User: The target is the bacterial tRNA methyltransferase TrmO, possibly just one domain of it: MNATLTPIGSIETPYTTLEQCPRNTEPDGPLCKLQLHAELSEALLGLEAGRDILILYWFEHVDRTRRRQTSRKSGEYAGIFALRTPNRPNPIGAAVVRIEKIEGTTIYVRGLDCLSGTPLLDIKPARQGEDTAGENVRA
The starting binder is a nanobody: QVQLQESGGGLVQAGGSLRLSCAVSGITFSSAYMYWYRQAPGKQRELVAIIFTSGSTNYADSAKGRFTISRDNTKNTVYLQMDNLKPEDTAVYYCNALSKLGMYWGQGTQVTVSS

Modelled complex:
């Protein structure tokens, strides 16, 4: 079986170089846009402003061969699967963001950490504690 | 098959202008996100401009105020109008598309700006 990712859109941020990108997502950061393909308009039914969503996106300019790295957060040298580093075999970014508004197939959010033009892979409802260490994730 | 074909490059004096074109086939152009990148000798490829399907645009700082990205969905073509060119704009310019089928690259067109 060959798994193929189908991008659902492109992310618009104010960052056009890696040096401009924040190290972390910032809830009070600048406005960013999730620009979805127009054919996906029906898939937005049930989303609204104030809702938290998990987005998955693809980091194109990373080291996919890295297996260990020093954590920015703890300073500990660890395997990349114990870290949230984009330097990994499949550089999927994951962020929980709040919908500020929706216009057509554009979802407005704040404080993303990626380059403008980054491929958007998926959107899911956020679950309580999904991106916080030590909390249980419930279905 | 997906094809991105750039044209309009060449030699130009500093202060001059060029218009690059990229003709796209093999994908639904109106739903593609279009990018221009450039790569100067000995340097990494860098983003120049993006035009989203919404019509929104982004520009690298080096391009703002001088370059304009645009698209014509009836001709399946994206453009880069480059004005007030400088020697540091000398590079191979690449067209790039993100579609639901994936990301595709053109072969590039040389732009050379003489002082």
């Amino acid at each position: 079986m060959n798994a193929t990712l189908t991008p659902i859109g492109s992310i618009e941020t104010p960052y056009t170089t890696l040096e401009q990108c924040p190290r972390n997502t910032e809830p009070d950061g600048p406005l960013c846009k999730l620009q979805l393909h127009a054919e996906l308009s029906e898939a937005l039914l049930g989303l609204e402003a104030g809702r938290d969503i998990l987005i998955l996106y693809w980091f194109e300019h990373v080291d996919r061969t890295r297996r260990r790295q020093t954590s920015r957060k703890s300073g500990e040298y660890a395997g990349i699967f114990a870290l949230r580093t984009p330097n990994r075999p499949n550089p999927i970014g994951a962020a929980v963001v709040r919908i500020e508004k929706i216009e057509g197939t554009t979802i407005y959010v704040r404080g993303l950490d990626c380059l403008s033009g980054t491929p958007l892979l998926d959107i899911k409802p956020a679950r309580q504690g999904e991106d916080t260490a030590g909390e249980n994730v419930r279905a | 098959q997906v094809q991105l074909q750039e044209s309009g490059g060449g030699l130009v004096q500093a202060g001059g202008s060029l218009r690059l074109s990229c003709a796209v086939s093999g994908i639904t152009f109106s739903s593609a996100y279009m990018y221009w990148y450039r790569q100067a000798p000995g340097k990494q490829r860098e983003l120049v401009a993006i035009i989203f399907t919404s019509g929104s645009t982004n520009y690298a700082d080096s391009a703002k105020g001088r370059f304009t990205i645009s698209r014509d969905n009836t001709k399946n073509t994206v453009y880069l109008q480059m004005d007030n060119l400088k020697p540091e704009d000398t590079a191979v310019y690449y067209c790039n598309a993100l579609s639901k089928l994936g990301m595709y690259w053109g072969q590039g067109t040389q732009v050379t700006v003489s002082s």
Where do they meet?

Model: Mostly on the target's strands, around G9 to E12, Q35, G117 and P119, and on neighboring loops bearing P7, T16, H37 and S116. The nanobody supplies Y33 and Y35 from CDR1, I50, F52, S54 and N58 from CDR2, and L98 and K100 from CDR3, among others. Numbering is sequential along each chain, not by an antibody scheme. All structures and binding changes here come from a prediction model and its scoring of the interface, not from experiments.

User: What do F52K, N58L and S99T do to the nanobody in the first round?

Model: The variant ranks far worse, and the model cannot place it reliably. In the parent sequence, F52 lies against the target's S10, I11, E12 and Q35, N58 hydrogen-bonds to S116, and S99 in CDR3 only grazes P7 and H37. Lysine lacks the flat ring and leucine cannot make that bond, so either could be responsible.

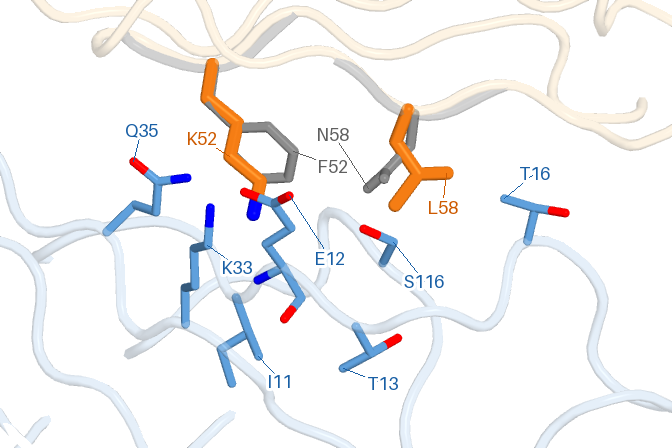
F52K and N58L, overlaid on the earlier pose near E12, Q35 and S116, with old side chains gray, new ones orange and target residues blue. Here and below, any dashes link polar atoms that lie close in one sampled model; the text follows the consensus of the predictions, so the two can differ.

User: And F52D with N58S?

Model: This is a much poorer predicted binder, with no dependable pose. Serine keeps position 58 polar, but aspartate replaces the ring with a negative charge beside the target's E12, which plausibly repels it.

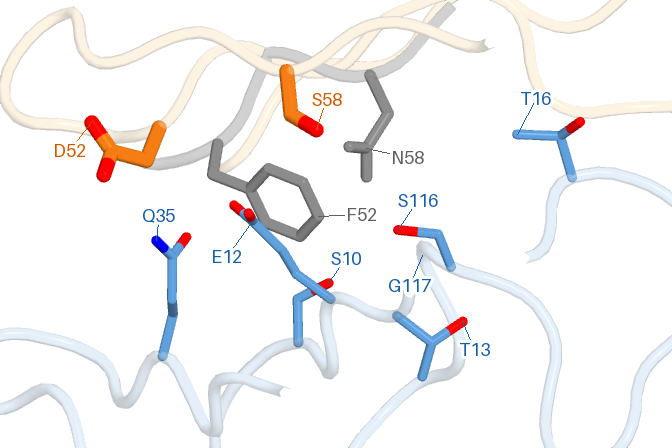
F52D and N58S near the target's S10, E12, Q35 and S116.

User: What about I50D and Y59R, both in CDR2?

Model: The calculation strongly disfavors them and settles on no clear arrangement. I50 rests against the target's S116, while Y59 merely brushes T16. Burying a charge in place of isoleucine seems the likelier problem, though the mutations are not separated.

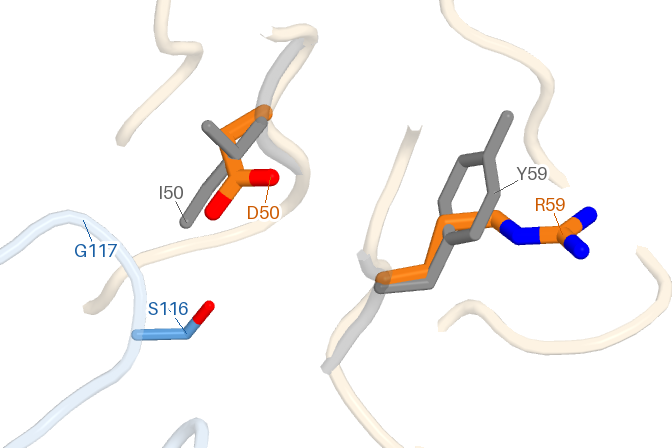
I50D and Y59R, overlaid on the earlier pose by S116 and G117.

User: How do S31G and Y33F in CDR1 fare?

Model: They rank better, and this becomes the parent sequence. F33 covers the target's G9, S10, Q35 and H37 as tyrosine did, but without the hydroxyl's hydrogen bonds to the backbone of Q35 and H37. Position 31 loses its backbone bond to H37 in this model, while S56 in CDR2 gains a bond to Q35. The ring appears to matter more than its hydroxyl, but neither mutation can take the credit alone.

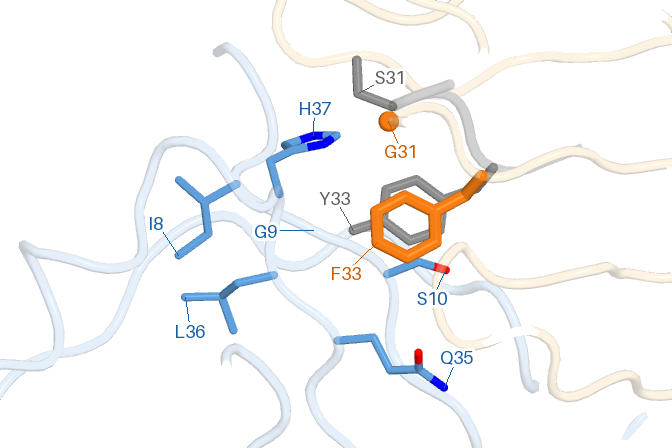
Y33F and S31G beside the target's G9, S10, Q35 and H37.

User: From there, what happens with F33I and I50L?

Model: The pair is far inferior by the score, and its placement is uncertain. Both positions stay hydrophobic, so shape may be the issue: isoleucine lacks the broad face that F33 lays over the target's G9 and S10, and leucine branches differently from the I50 that meets S116.

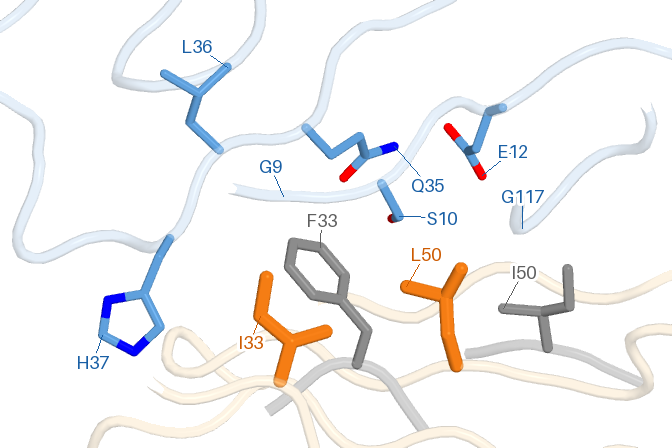
F33I and I50L near the target's G9, S10, Q35 and G117.

User: Suppose tyrosine returns, as F33Y, together with L98Q?

Model: That ranks far worse, with no trustworthy complex. The starting design accommodates Y33, so suspicion falls on L98Q. The leucine nestles against the target's P7, S10 and P119, and a polar amide is probably a poor partner for two proline rings.

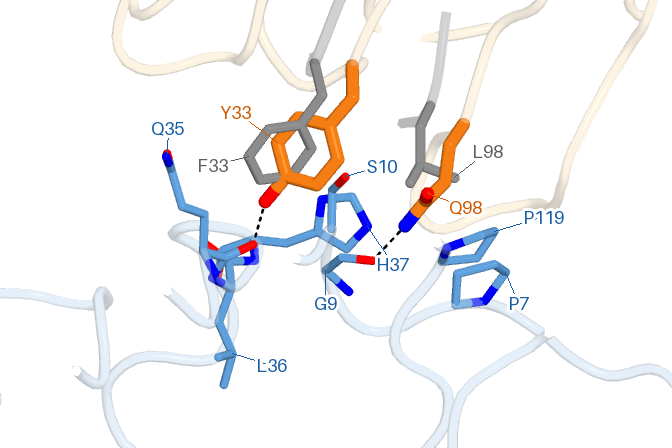
F33Y and L98Q with the target's P7, S10, H37 and P119.

User: What comes of F33D, F52R and, in CDR3, G102P?

Model: They are computed to be highly unfavorable. The nanobody shifts, leaving D33 only glancing contact with the target's S10 and H37. R52 hydrogen-bonds to S10 and leans on Q35, but gives up I11 and E12. Position 102 moves from the fringe of T6 to that of E60 and R64. The nanobody's Y35 and S54 lose their bonds to S10 and Q35, and I50 leaves S116. New framework contacts, from E46 to T17 and from L47 to T16 and S116, apparently cannot compensate.

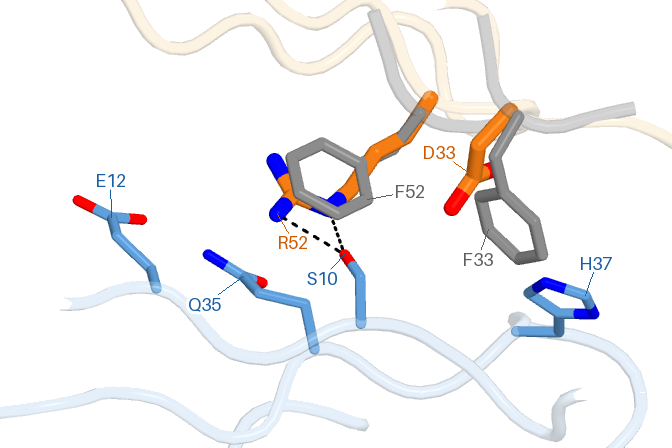
F52R and F33D near S10, E12, Q35 and H37, with the old binder overlaid on the new pose.

User: How about F52E with L101F?

Model: The result is a far poorer predicted binder that the model cannot dock with confidence. L101 in CDR3 scarcely reaches the target's T6, so the likelier cause is at 52, where glutamate removes the ring and brings another acid close to E12.

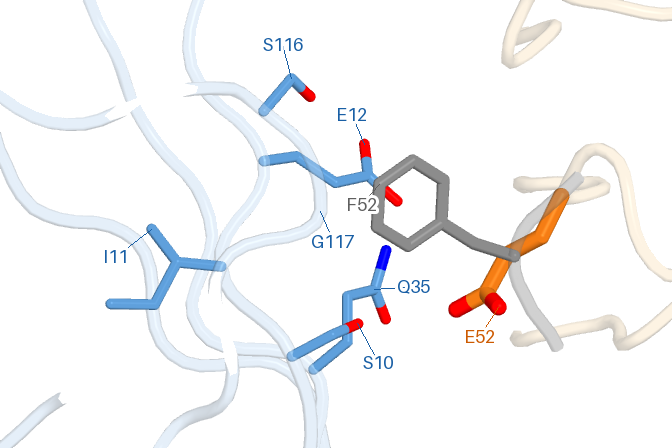
F52E beside the target's S10, I11, E12 and Q35.

User: And a round of F33V, F52L and S99T?

Model: It ranks far worse, and no convincing pose emerges. Position 99 is peripheral, but both rings that cover the target's strands around S10 and Q35 give way to smaller aliphatic groups. This suggests that hydrophobicity alone is not enough there.

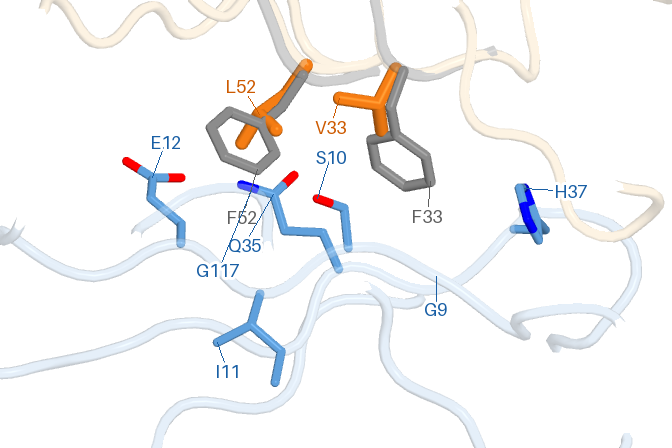
F33V and F52L, overlaid on the earlier pose near G9, S10, E12 and Q35.

User: What is the effect of Y35E and L101M?

Model: They are heavily disfavored by the calculation, with the binding geometry unresolved. The nanobody's Y35 packs against the target's G117 and hydrogen-bonds to both its backbone and S10. Glutamate is shorter, charged and normally unable to donate a hydrogen bond, which probably matters more than the change at outlying 101.

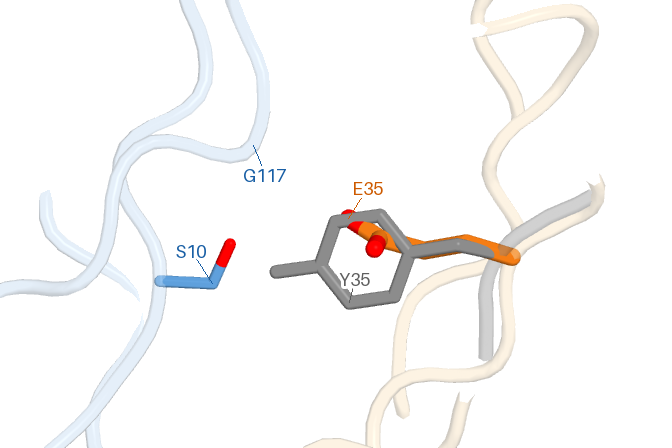
Y35E, overlaid on the earlier pose by S10 and G117.

User: What about N58T, S99A and L101P?

Model: This variant is superior by the score and takes over as the parent sequence. T58 keeps the hydrogen bond to the target's S116 and now packs against it too, as suits a side chain with both a hydroxyl and a methyl. A99 and P101 only skim H37 and T6, and the nanobody's K100 stops packing against H37. The added contact at 58 is a plausible reason, though proline might also help by stiffening CDR3.

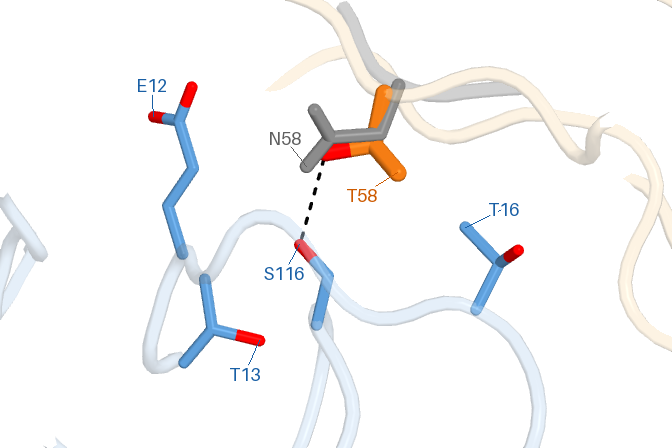
N58T with the target's E12, T13, T16 and S116.

User: On that background, how do F52Y, S56G and K100N do?

Model: They rank far worse, leaving the pose in doubt. S56 by now hydrogen-bonds to the target's E12 and Q35, and glycine has no side chain to do so. K100, which starts out in a salt bridge with E39, has only faint contact with E39 and H37 in this parent sequence. Tyrosine keeps the ring at 52, but whether its hydroxyl fits cannot be told from this combination.

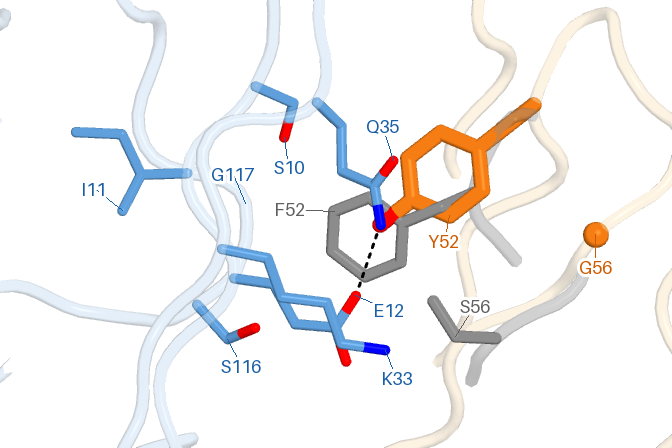
F52Y and S56G near the target's S10, E12, K33 and Q35.

User: And T57K in CDR2, with A99Y and P101L?

Model: The set is computed to be unfavorable, though less drastically than the earlier setbacks. K57 and Y99 remain as marginal to the target's E12 and H37 as their predecessors. L101 gains packing against T6, but the nanobody's S56 loses its bond to Q35. That loss may contribute; an extra contact at the rim is evidently no guarantee.

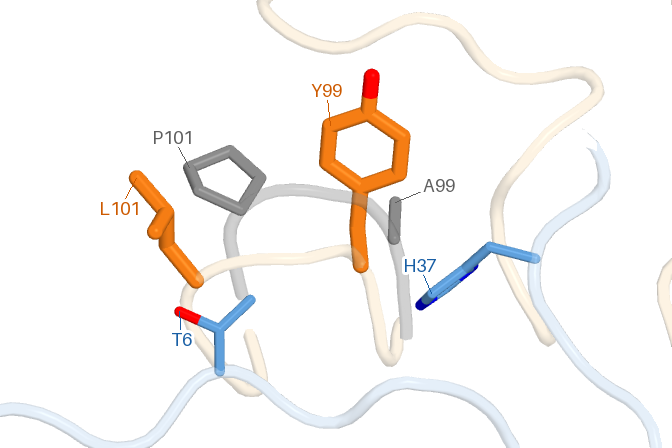
P101L and A99Y beside the target's T6 and H37.

User: What do I50L and Y59L give?

Model: A much poorer predicted binder. Where isoleucine packs against the target's S116, L50 only grazes S116 and G117, while position 59 stays at the edge of T16. Both variants containing I50L fall sharply, which hints that isoleucine's shape matters, although each carries a second mutation.

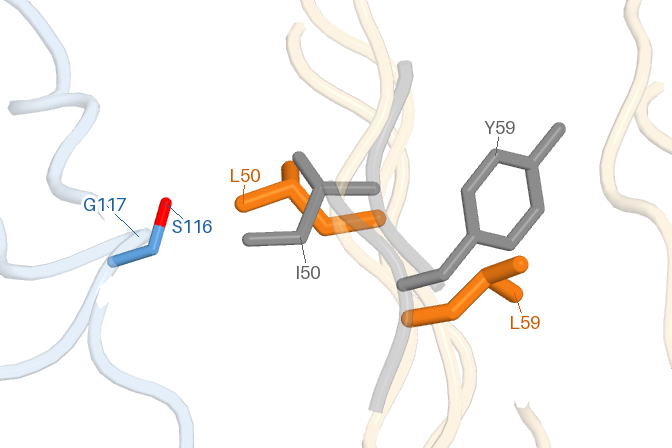
I50L and Y59L with the target's S116 and G117.

User: How does CDR2 take S56T, T58Y and Y59D?

Model: The variant is far inferior by the score, and the model finds no secure placement. Tyrosine may be too bulky where T58 fits against the target's S116, and an added methyl at 56 could disturb the bonds to E12 and Q35. D59 also brings a charge to a position that hardly meets T16.

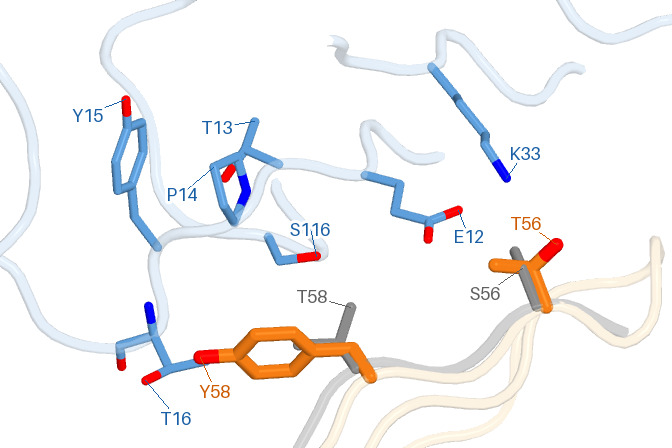
T58Y and S56T, overlaid on the earlier pose near E12, T16, K33 and S116.

User: What about F52N, S54I and L98Y?

Model: The calculation disfavors them by a wide margin and yields no reliable pose. Three contacts are at stake: asparagine drops the ring at 52, isoleucine cannot make S54's hydrogen bond to the target's Q35, and tyrosine may crowd the space L98 fills between P7 and P119.

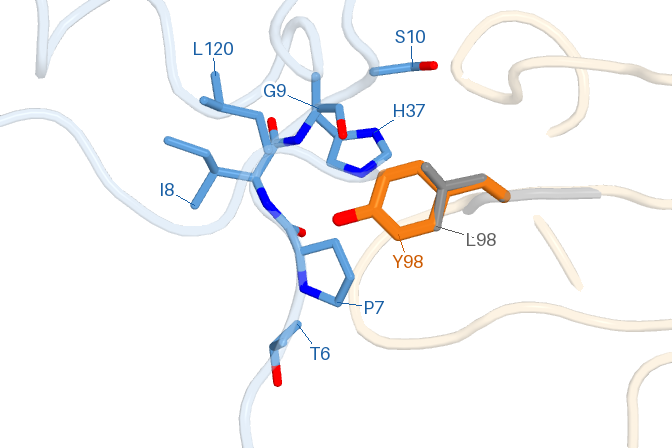
L98Y, overlaid on the earlier pose near P7, G9, S10 and H37.

User: And F33W, Y35T and S54G?

Model: These rank far worse, again without a well-defined complex. Tryptophan may be too large for the spot over the target's G9, threonine is probably too short to bridge S10 and G117, and glycine forfeits the side-chain bond to Q35. Their individual shares are unknown.

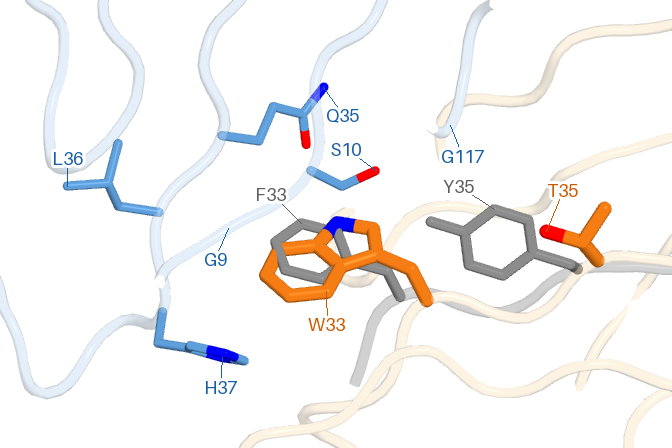
F33W and Y35T near the target's G9, S10, H37 and G117.

User: Which design comes out best overall, and what does this target want?

Model: The one carrying S31G, Y33F, N58T, S99A and L101P, which ranks far better than the start, with a moderately confident predicted interface: QVQLQESGGGLVQAGGSLRLSCAVSGITFSGAFMYWYRQAPGKQRELVAIIFTSGSTTYADSAKGRFTISRDNTKNTVYLQMDNLKPEDTAVYYCNALAKPGMYWGQGTQVTVSS

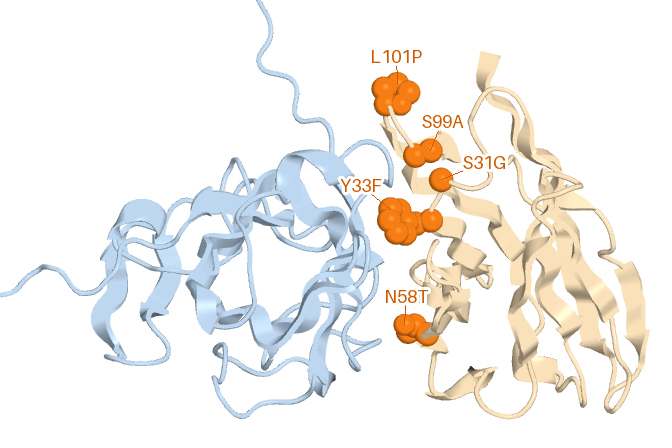
The final complex, with the target pale blue, the binder pale orange and side chains that differ from the start as orange spheres.

The predictions favor flat aromatic rings over the target's strands: F33 on G9, S10, Q35 and H37, F52 on S10 to E12 and Q35, and Y35 bonding to S10 and G117. Beside them they favor aliphatic residues of the right shape, I50 against S116 and L98 against P7 and P119. Small hydroxyl side chains suit the polar edge, with S54 bonding to Q35, S56 to E12 and Q35, and T58 to S116. G31 regains the backbone bond to H37 in the final model, while framework L47 packs against T16 and D61 bonds to Q20.

Because the mutations come in groups, single-position preferences remain inferences. The calculations point to avoiding charges at 33, 35, 50 and 52, any replacement of F52 tried here, a polar or bulky residue at 98, and loss of the hydroxyls at 54 and 56.